The target is a Fur family transcriptional regulator from Bacillaceae.

Target sequence: MNRKKALEILKKNGYRQTVQRDKLLQIFERNSDYTAAIVVWKEFNLKFAGASYNTLYRNLYTMVEIGILEMTTIDGLKHFRFLCNVEGYDHHFICKKCGLTKAIEVCLLENIRSVLPKDYTIDNHRFEVYGMCPTCK

Starting binder sequence: NEIIRRLLKIENSILSAIMQIHAIQDKNGVSDEELKELEEMKDELDALARRVYRLIQEEEAKQ

Co-folded model of the target and the binder:
Amino acid sequence: MNRKKALEILKKNGYRQTVQRDKLLQIFERNSDYTAAIVVWKEFNLKFAGASYNTLYRNLYTMVEIGILEMTTIDGLKHFRFLCNVEGYDHHFICKKCGLTKAIEVCLLENIRSVLPKDYTIDNHRFEVYGMCPTCK
Amino acid sequence: NEIIRRLLKIENSILSAIMQIHAIQDKNGVSDEELKELEEMKDELDALARRVYRLIQEEEAKQ
């Protein structure tokens, strides 16, 4: 996912390009690691003083729903990043402390297909391993 | 700082509540009156979240 692709997805789903949405995409474009919601808010509020949490979170929720962002919970706090899978699957190690994300090269899809009934379709999957990166341990 | 950690979790819970309200508003069968009530609830939560954020900034300034 990149900012140009994200803008295309927004337009396809009936959402206009706005300065606020551009800023959100810039925040996530710079870093593929999970970013805490409070960090997103701090950067958003610095650019748009007086912006509401409702406006921020409506945009984040919408972007997760239409496949621009993905969300997880790390240490009880919501974190976001660009949806980073290419073919609808996503294998990552995630640091529980800093959100550092490292790709895991493992193919699980054949094993998954072998245990599902043949009339089921697979659109995507996610395989995430949580732990501590060397810097945080 | 334990106070800041607790305030961050409070703010995260408020934002989680806002997200749930937004999800309800996107469902079919929600009446206009229910949508209005939910919007008012989001406004109250937004104001509370801003108050919590101000407290976090004040605690950070003490450090």

All structures and binding effects here are computed, and would need to be confirmed by experiment.

## Mutant 1

What does H to F at position 22 do to the starting binder?

The mutant is predicted to bind better. In the binder's first helix, H22 hydrogen-bonds to target R58 and rests against R58 and Y61. Phenylalanine gives up the hydrogen bond but keeps both neighbors and also reaches target N54 and Y57. Broader packing by a nonpolar ring seems to outweigh the lost bond. This mutant becomes the reference, the design on which further mutations are made and against which they are judged.

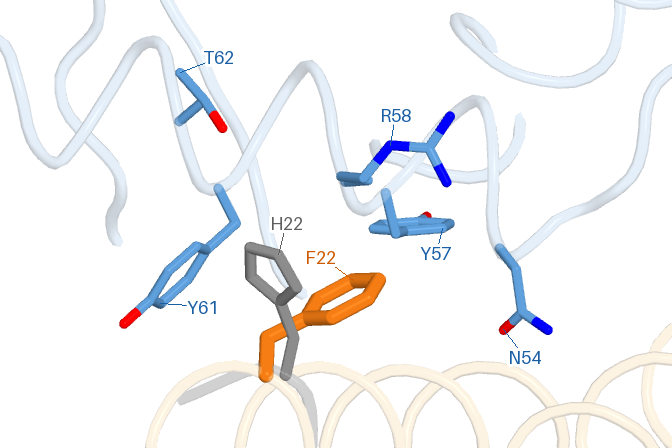
H to F at position 22, with the old side chain in gray, the new one in orange, and target N54, Y57, R58, Y61 and T62 in blue. In every panel, a dashed line is a polar contact in that particular model; the text follows the consensus of the predictions, so the two can differ.

## Mutant 2

How does A to L at position 23, the next residue along, fare?

Predicted affinity decreases sharply. Binder A23 only grazes target Y61, and with leucine there the binder cannot be placed reliably on the target. That leaves no new contacts to explain the loss. The reference keeps A23.

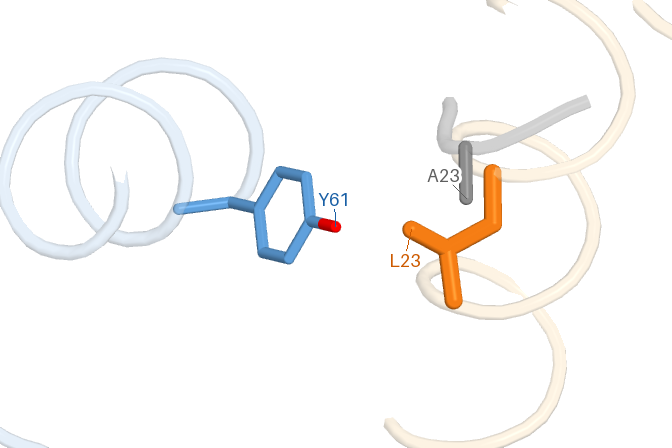
A to L at position 23, beside target Y61.

## Mutant 3

In the binder's second helix, what follows from D to K at position 46?

The predicted effect is strongly negative. Binder D46 lies against target S52 and Y53 and hydrogen-bonds to the backbone of Y53 and N54, whereas the lysine mutant has no dependable binding geometry. A short carboxylate is well suited to accepting bonds from backbone amides near the start of a helix, a role that a long, positive side chain probably cannot fill. D46 stays.

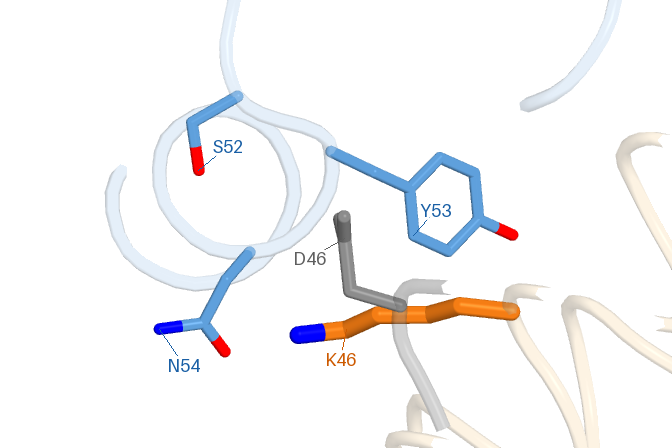
D to K at position 46, with target S52, Y53 and N54.

## Mutant 4

What is the effect of M to F at position 19, in the first helix?

This mutant ranks higher than the reference. Binder M19 touches target M71, K78 and F80, and phenylalanine keeps these contacts while adding Y57 and Y61. A rigid ring likely fills this largely aromatic patch more fully than flexible methionine does. Although binder R50 loses a hydrogen bond to the backbone of target G50, the balance is favorable, and F19 joins F22 in the reference.

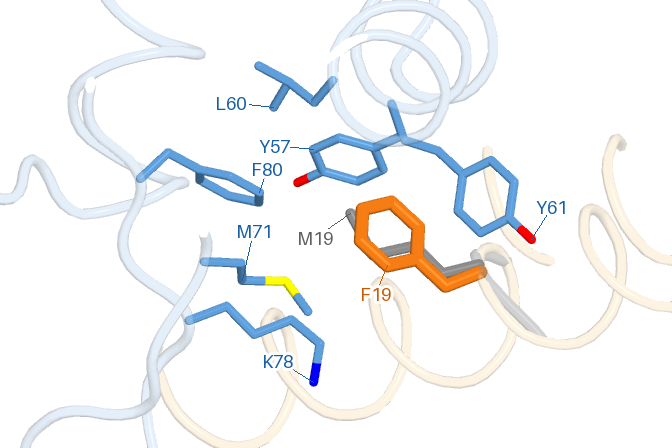
M to F at position 19, among target Y57, L60, Y61, M71, K78 and F80.

## Mutant 5

What happens when F to Y at position 22 adds a hydroxyl to the ring?

The mutant underperforms by a wide margin in silico. Like phenylalanine, tyrosine sits against target Y57, R58 and Y61, and it adds hydrogen bonds to the backbone of target N54 and R58. Elsewhere, binder E11 meets target I38, and binder D26 hydrogen-bonds to target Y61. These apparent gains do not explain the drop. F22 is retained.

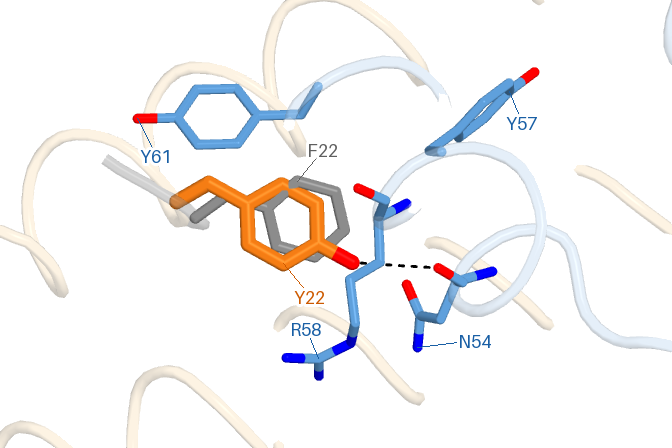
F to Y at position 22, with target N54, Y57, R58 and Y61.

## Mutant 6

How does the binder respond to R to N at position 50, in its second helix?

It is predicted to bind far worse. Binder R50 lies against target Y53, and the asparagine mutant yields no trustworthy model of the complex. Arginine's long chain and flat guanidinium group can cover an aromatic ring, which asparagine may be too short to do. The reference keeps R50.

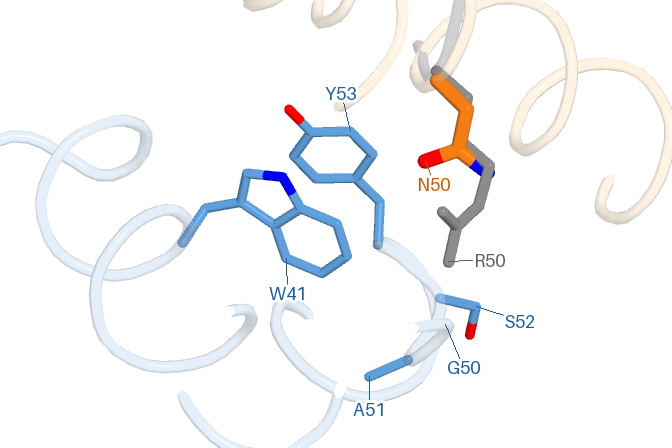
R to N at position 50, near target W41, G50, A51, S52 and Y53.

## Mutant 7

What comes of L to K at position 8, early in the first helix?

Predicted affinity decreases greatly. Binder L8 makes hydrophobic contact with target I38 and L77, while the lysine version cannot be positioned with confidence. A plausible reason is that these aliphatic neighbors offer a charged amine nothing in exchange for the water it would shed. L8 remains.

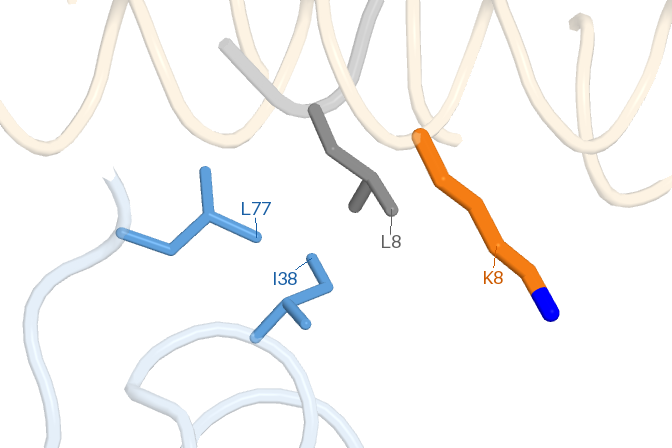
L to K at position 8, with target I38 and L77.

## Mutant 8

Where does F to W at position 22 rank against the reference?

It ranks far lower. Binder F22 fits against target Y57, R58 and Y61, but no reliable bound arrangement emerges with tryptophan. The fused ring may be too bulky for a site that accommodates a single ring. The mutation is not kept.

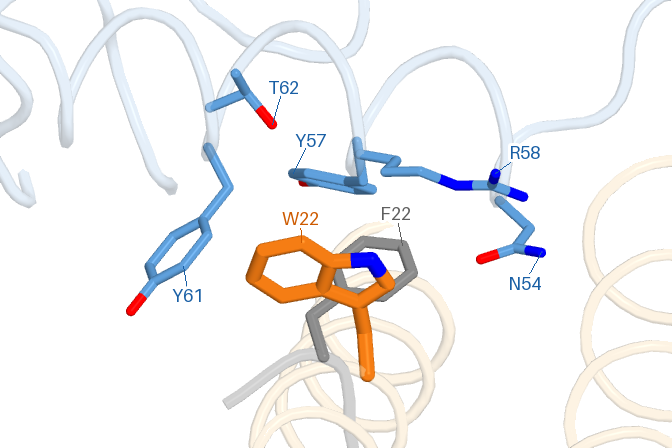
F to W at position 22, with target N54, Y57, R58, Y61 and T62.

## Mutant 9

What does an aromatic side chain do in the case of D to Y at position 46?

The predicted effect is negative and large. In the reference, binder D46 nestles against target S52, Y53 and N54 and bonds to the backbone of the latter two. The tyrosine mutant's placement is uncertain, but a big ring would presumably struggle to reproduce this close polar fit. D46 stays in place.

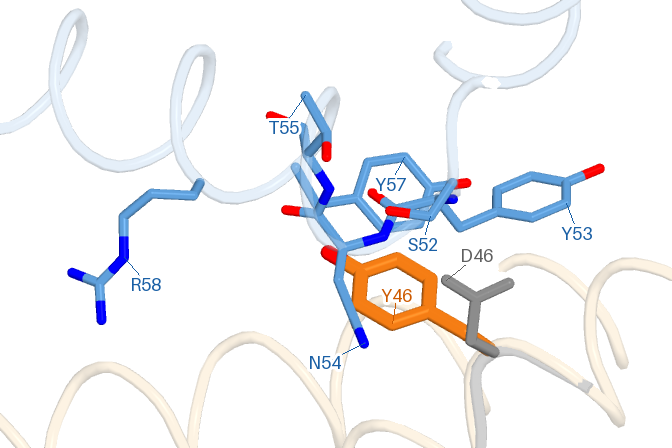
D to Y at position 46, with the mutant laid onto the earlier design's pose beside target S52, Y53, N54, T55, Y57 and R58.

## Mutant 10

How does Y to W at position 53 of the binder compare?

Predicted affinity is about the same. Binder Y53, in the second helix, leans on target I38, W41 and K42. Tryptophan preserves those contacts and also reaches the target's own Y53. Either ring seems to cover this surface adequately, and the reference keeps its tyrosine.

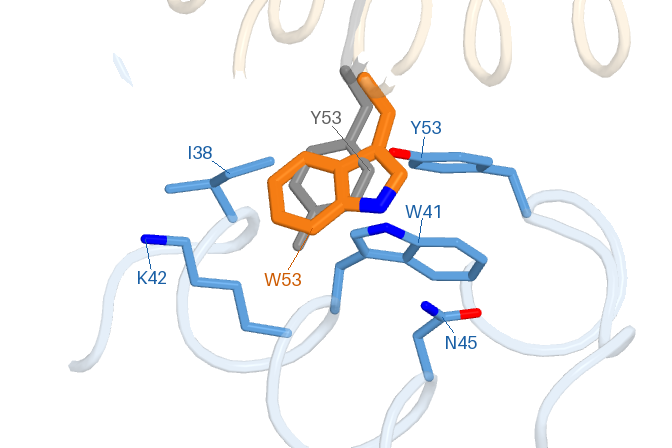
Y to W at binder position 53, with target I38, W41, K42, N45 and Y53.

## Mutant 11

Back in the first helix, what results from I to F at position 18?

The mutant is predicted to bind far better. Binder I18 contacts only target Y57, whereas phenylalanine spans Y53, N54 and Y57. The ring probably fills space between the target's tyrosines that isoleucine leaves open.

Nearby contacts shift too. Binder F19 reaches target L60, and binder Q25 hydrogen-bonds to target R58. Binder K42 trades its backbone hydrogen bond with target N54 for a packing contact, while binder D46 loses both its bond and its packing with N54. F18 is carried forward with F19 and F22 as the new reference.

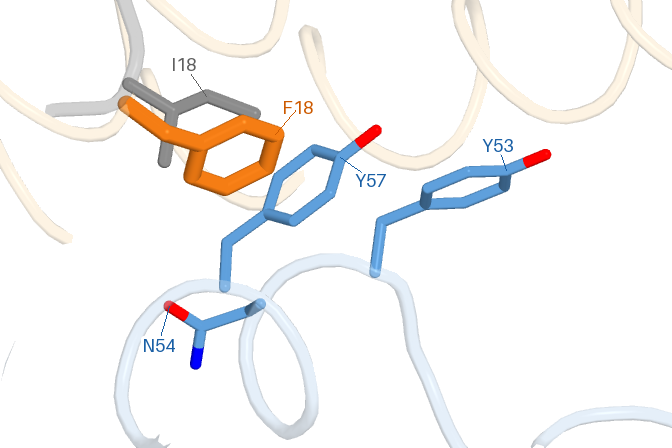
I to F at position 18, with target Y53, N54 and Y57.

## Mutant 12

On this reference, what does D to I at position 46 do?

The mutant underperforms in silico. Binder D46 still touches target S52 and hydrogen-bonds to the backbone of target Y53. Isoleucine's side chain cannot form that bond and only skims target S52, Y53 and N54, which likely contributes to the decline. Target Y53 also loses its hydrogen bond with binder E11 and its contact with binder F18.

Other changes apparently fail to compensate: binder L15 meets target F80, binder F19 meets target K78, and binder K42 switches from packing to hydrogen bonding with target N54. D46 is retained.

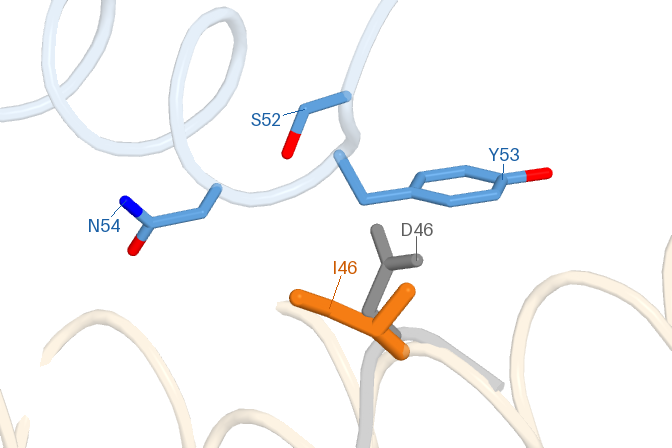
D to I at position 46, with target S52, Y53 and N54.

## Mutant 13

With binder F18 now present, how does F to Y at position 22 fare?

It ranks about level with the reference. Tyrosine keeps the ring's contacts with target Y57, R58 and Y61, and hydrogen-bonds to the N54 side chain and the backbone of N54 and R58. Binder K42 no longer rests on target N54.

The same mutation is strongly unfavorable in mutant 5, so its predicted effect appears to depend on the neighboring residue at binder position 18, though the contacts do not clearly show why. In neither setting does the hydroxyl bring an advantage, and F22 stays.

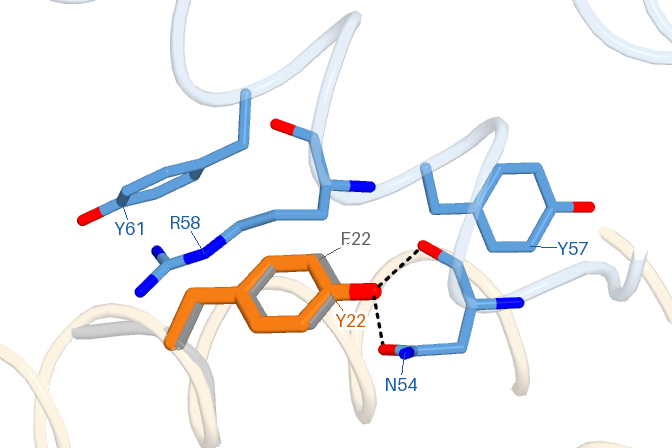
F to Y at position 22, alongside target N54, Y57, R58 and Y61.

## Mutant 14

What happens when S to D at position 16 adds a negative charge to the first helix?

The predicted effect is roughly neutral. Binder S16 hydrogen-bonds to target K78, and aspartate turns this into a salt bridge. The added attraction may be offset by the cost of partly removing water from the charges. The reference keeps S16.

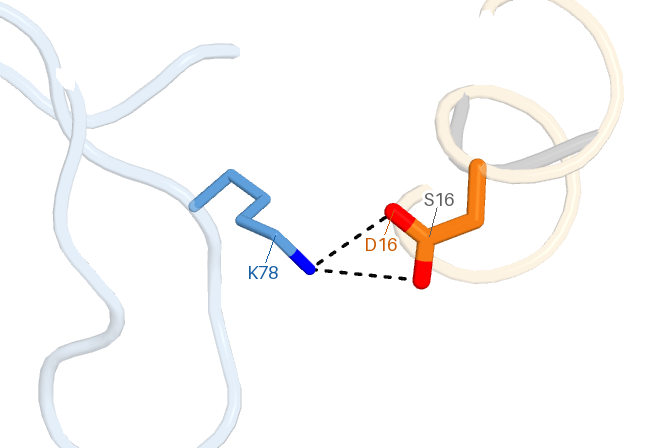
S to D at position 16, with target K78.

## Mutant 15

What is the outcome of A to Y at position 23?

The mutant is predicted to bind about as well as the reference. Tyrosine, like alanine, merely brushes target Y61, so it seems to add little to the interface. Because this large residue is tolerated, size alone is a poor explanation for the leucine result in mutant 2, although the references differ. A23 remains.

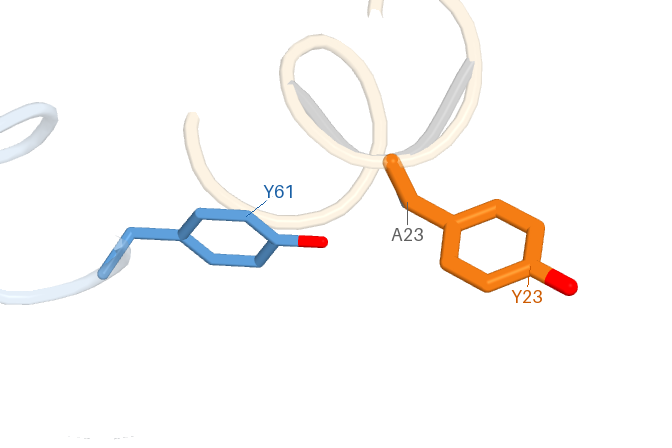
A to Y at position 23, beside target Y61.

## Mutant 16

How does D to V at position 46 affect the design?

Predicted affinity decreases steeply. In place of aspartate's contact with target S52 and its bond to the backbone of target Y53, valine makes only glancing contact with S52, Y53 and N54. Binder F18 loses its packing against target Y53, as does binder K42 against target N54, although binder E11 gains a hydrogen bond to target Y57.

Every replacement tried at position 46 ranks lower, which suggests that the short hydrogen-bond acceptor matters. The contacts leave unclear why valine costs more than isoleucine. The reference is unchanged.

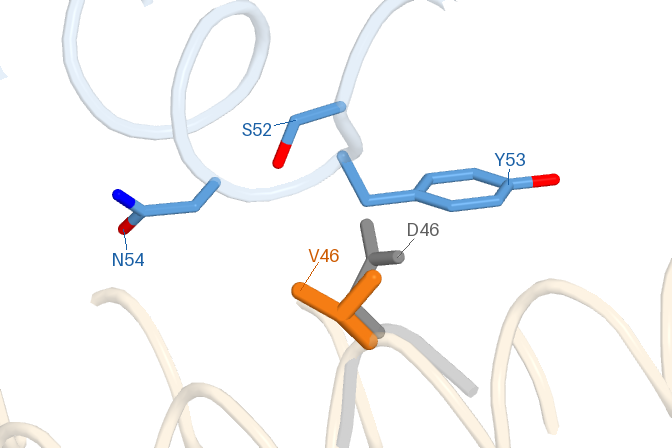
D to V at position 46, with target S52, Y53 and N54.

## What the target wants from a binder

The best design overall is mutant 11, which combines I to F at position 18, M to F at position 19 and H to F at position 22. It is predicted to bind far better than the starting binder, and its interface is modelled with confidence.

Final binder sequence: NEIIRRLLKIENSILSAFFQIFAIQDKNGVSDEELKELEEMKDELDALARRVYRLIQEEEAKQ

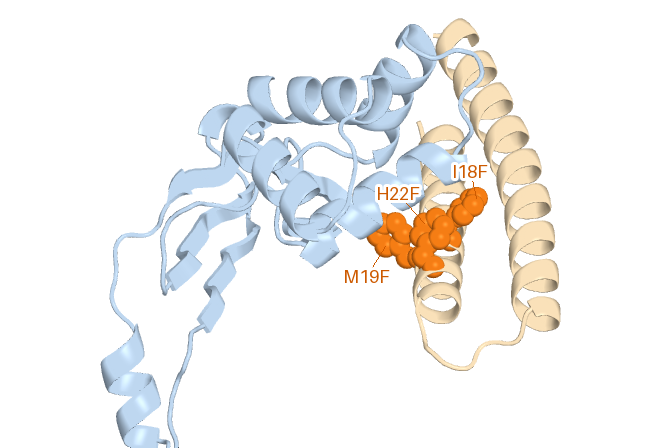
The whole final complex, with the target in pale blue, the binder in pale orange and the side chains that differ from the start as orange spheres.

The predictions favor a cluster of phenylalanines at binder positions 18, 19 and 22. All of them touch target Y57, and together they cover a surface running from target Y53 and N54 through R58, L60 and Y61 to M71 and F80. On the same helix, position 8 appears to need a hydrophobic side chain such as leucine against target I38 and L77, while either serine or aspartate at position 16 can pair with target K78. Binder N12 bonds to the backbone of target G76 and K78, and binder Q25 and D26 engage target R58, though no mutant tests these binder positions.

On the second helix, the predictions favor aspartate at position 46, bonded to the backbone of target Y53, and arginine at position 50, lying against that same tyrosine. Binder position 53 accepts tyrosine or tryptophan over target I38, W41 and K42.

The computed results argue against lysine at binder position 8, tryptophan at 22, leucine at 23, asparagine at 50, and lysine, tyrosine, isoleucine or valine at 46. Tyrosine at 22 is neutral at best. Across this series, predicted binding improves with well-fitted aromatic packing around target Y57, while added hydrogen bonds or a new salt bridge do not by themselves raise a design's rank.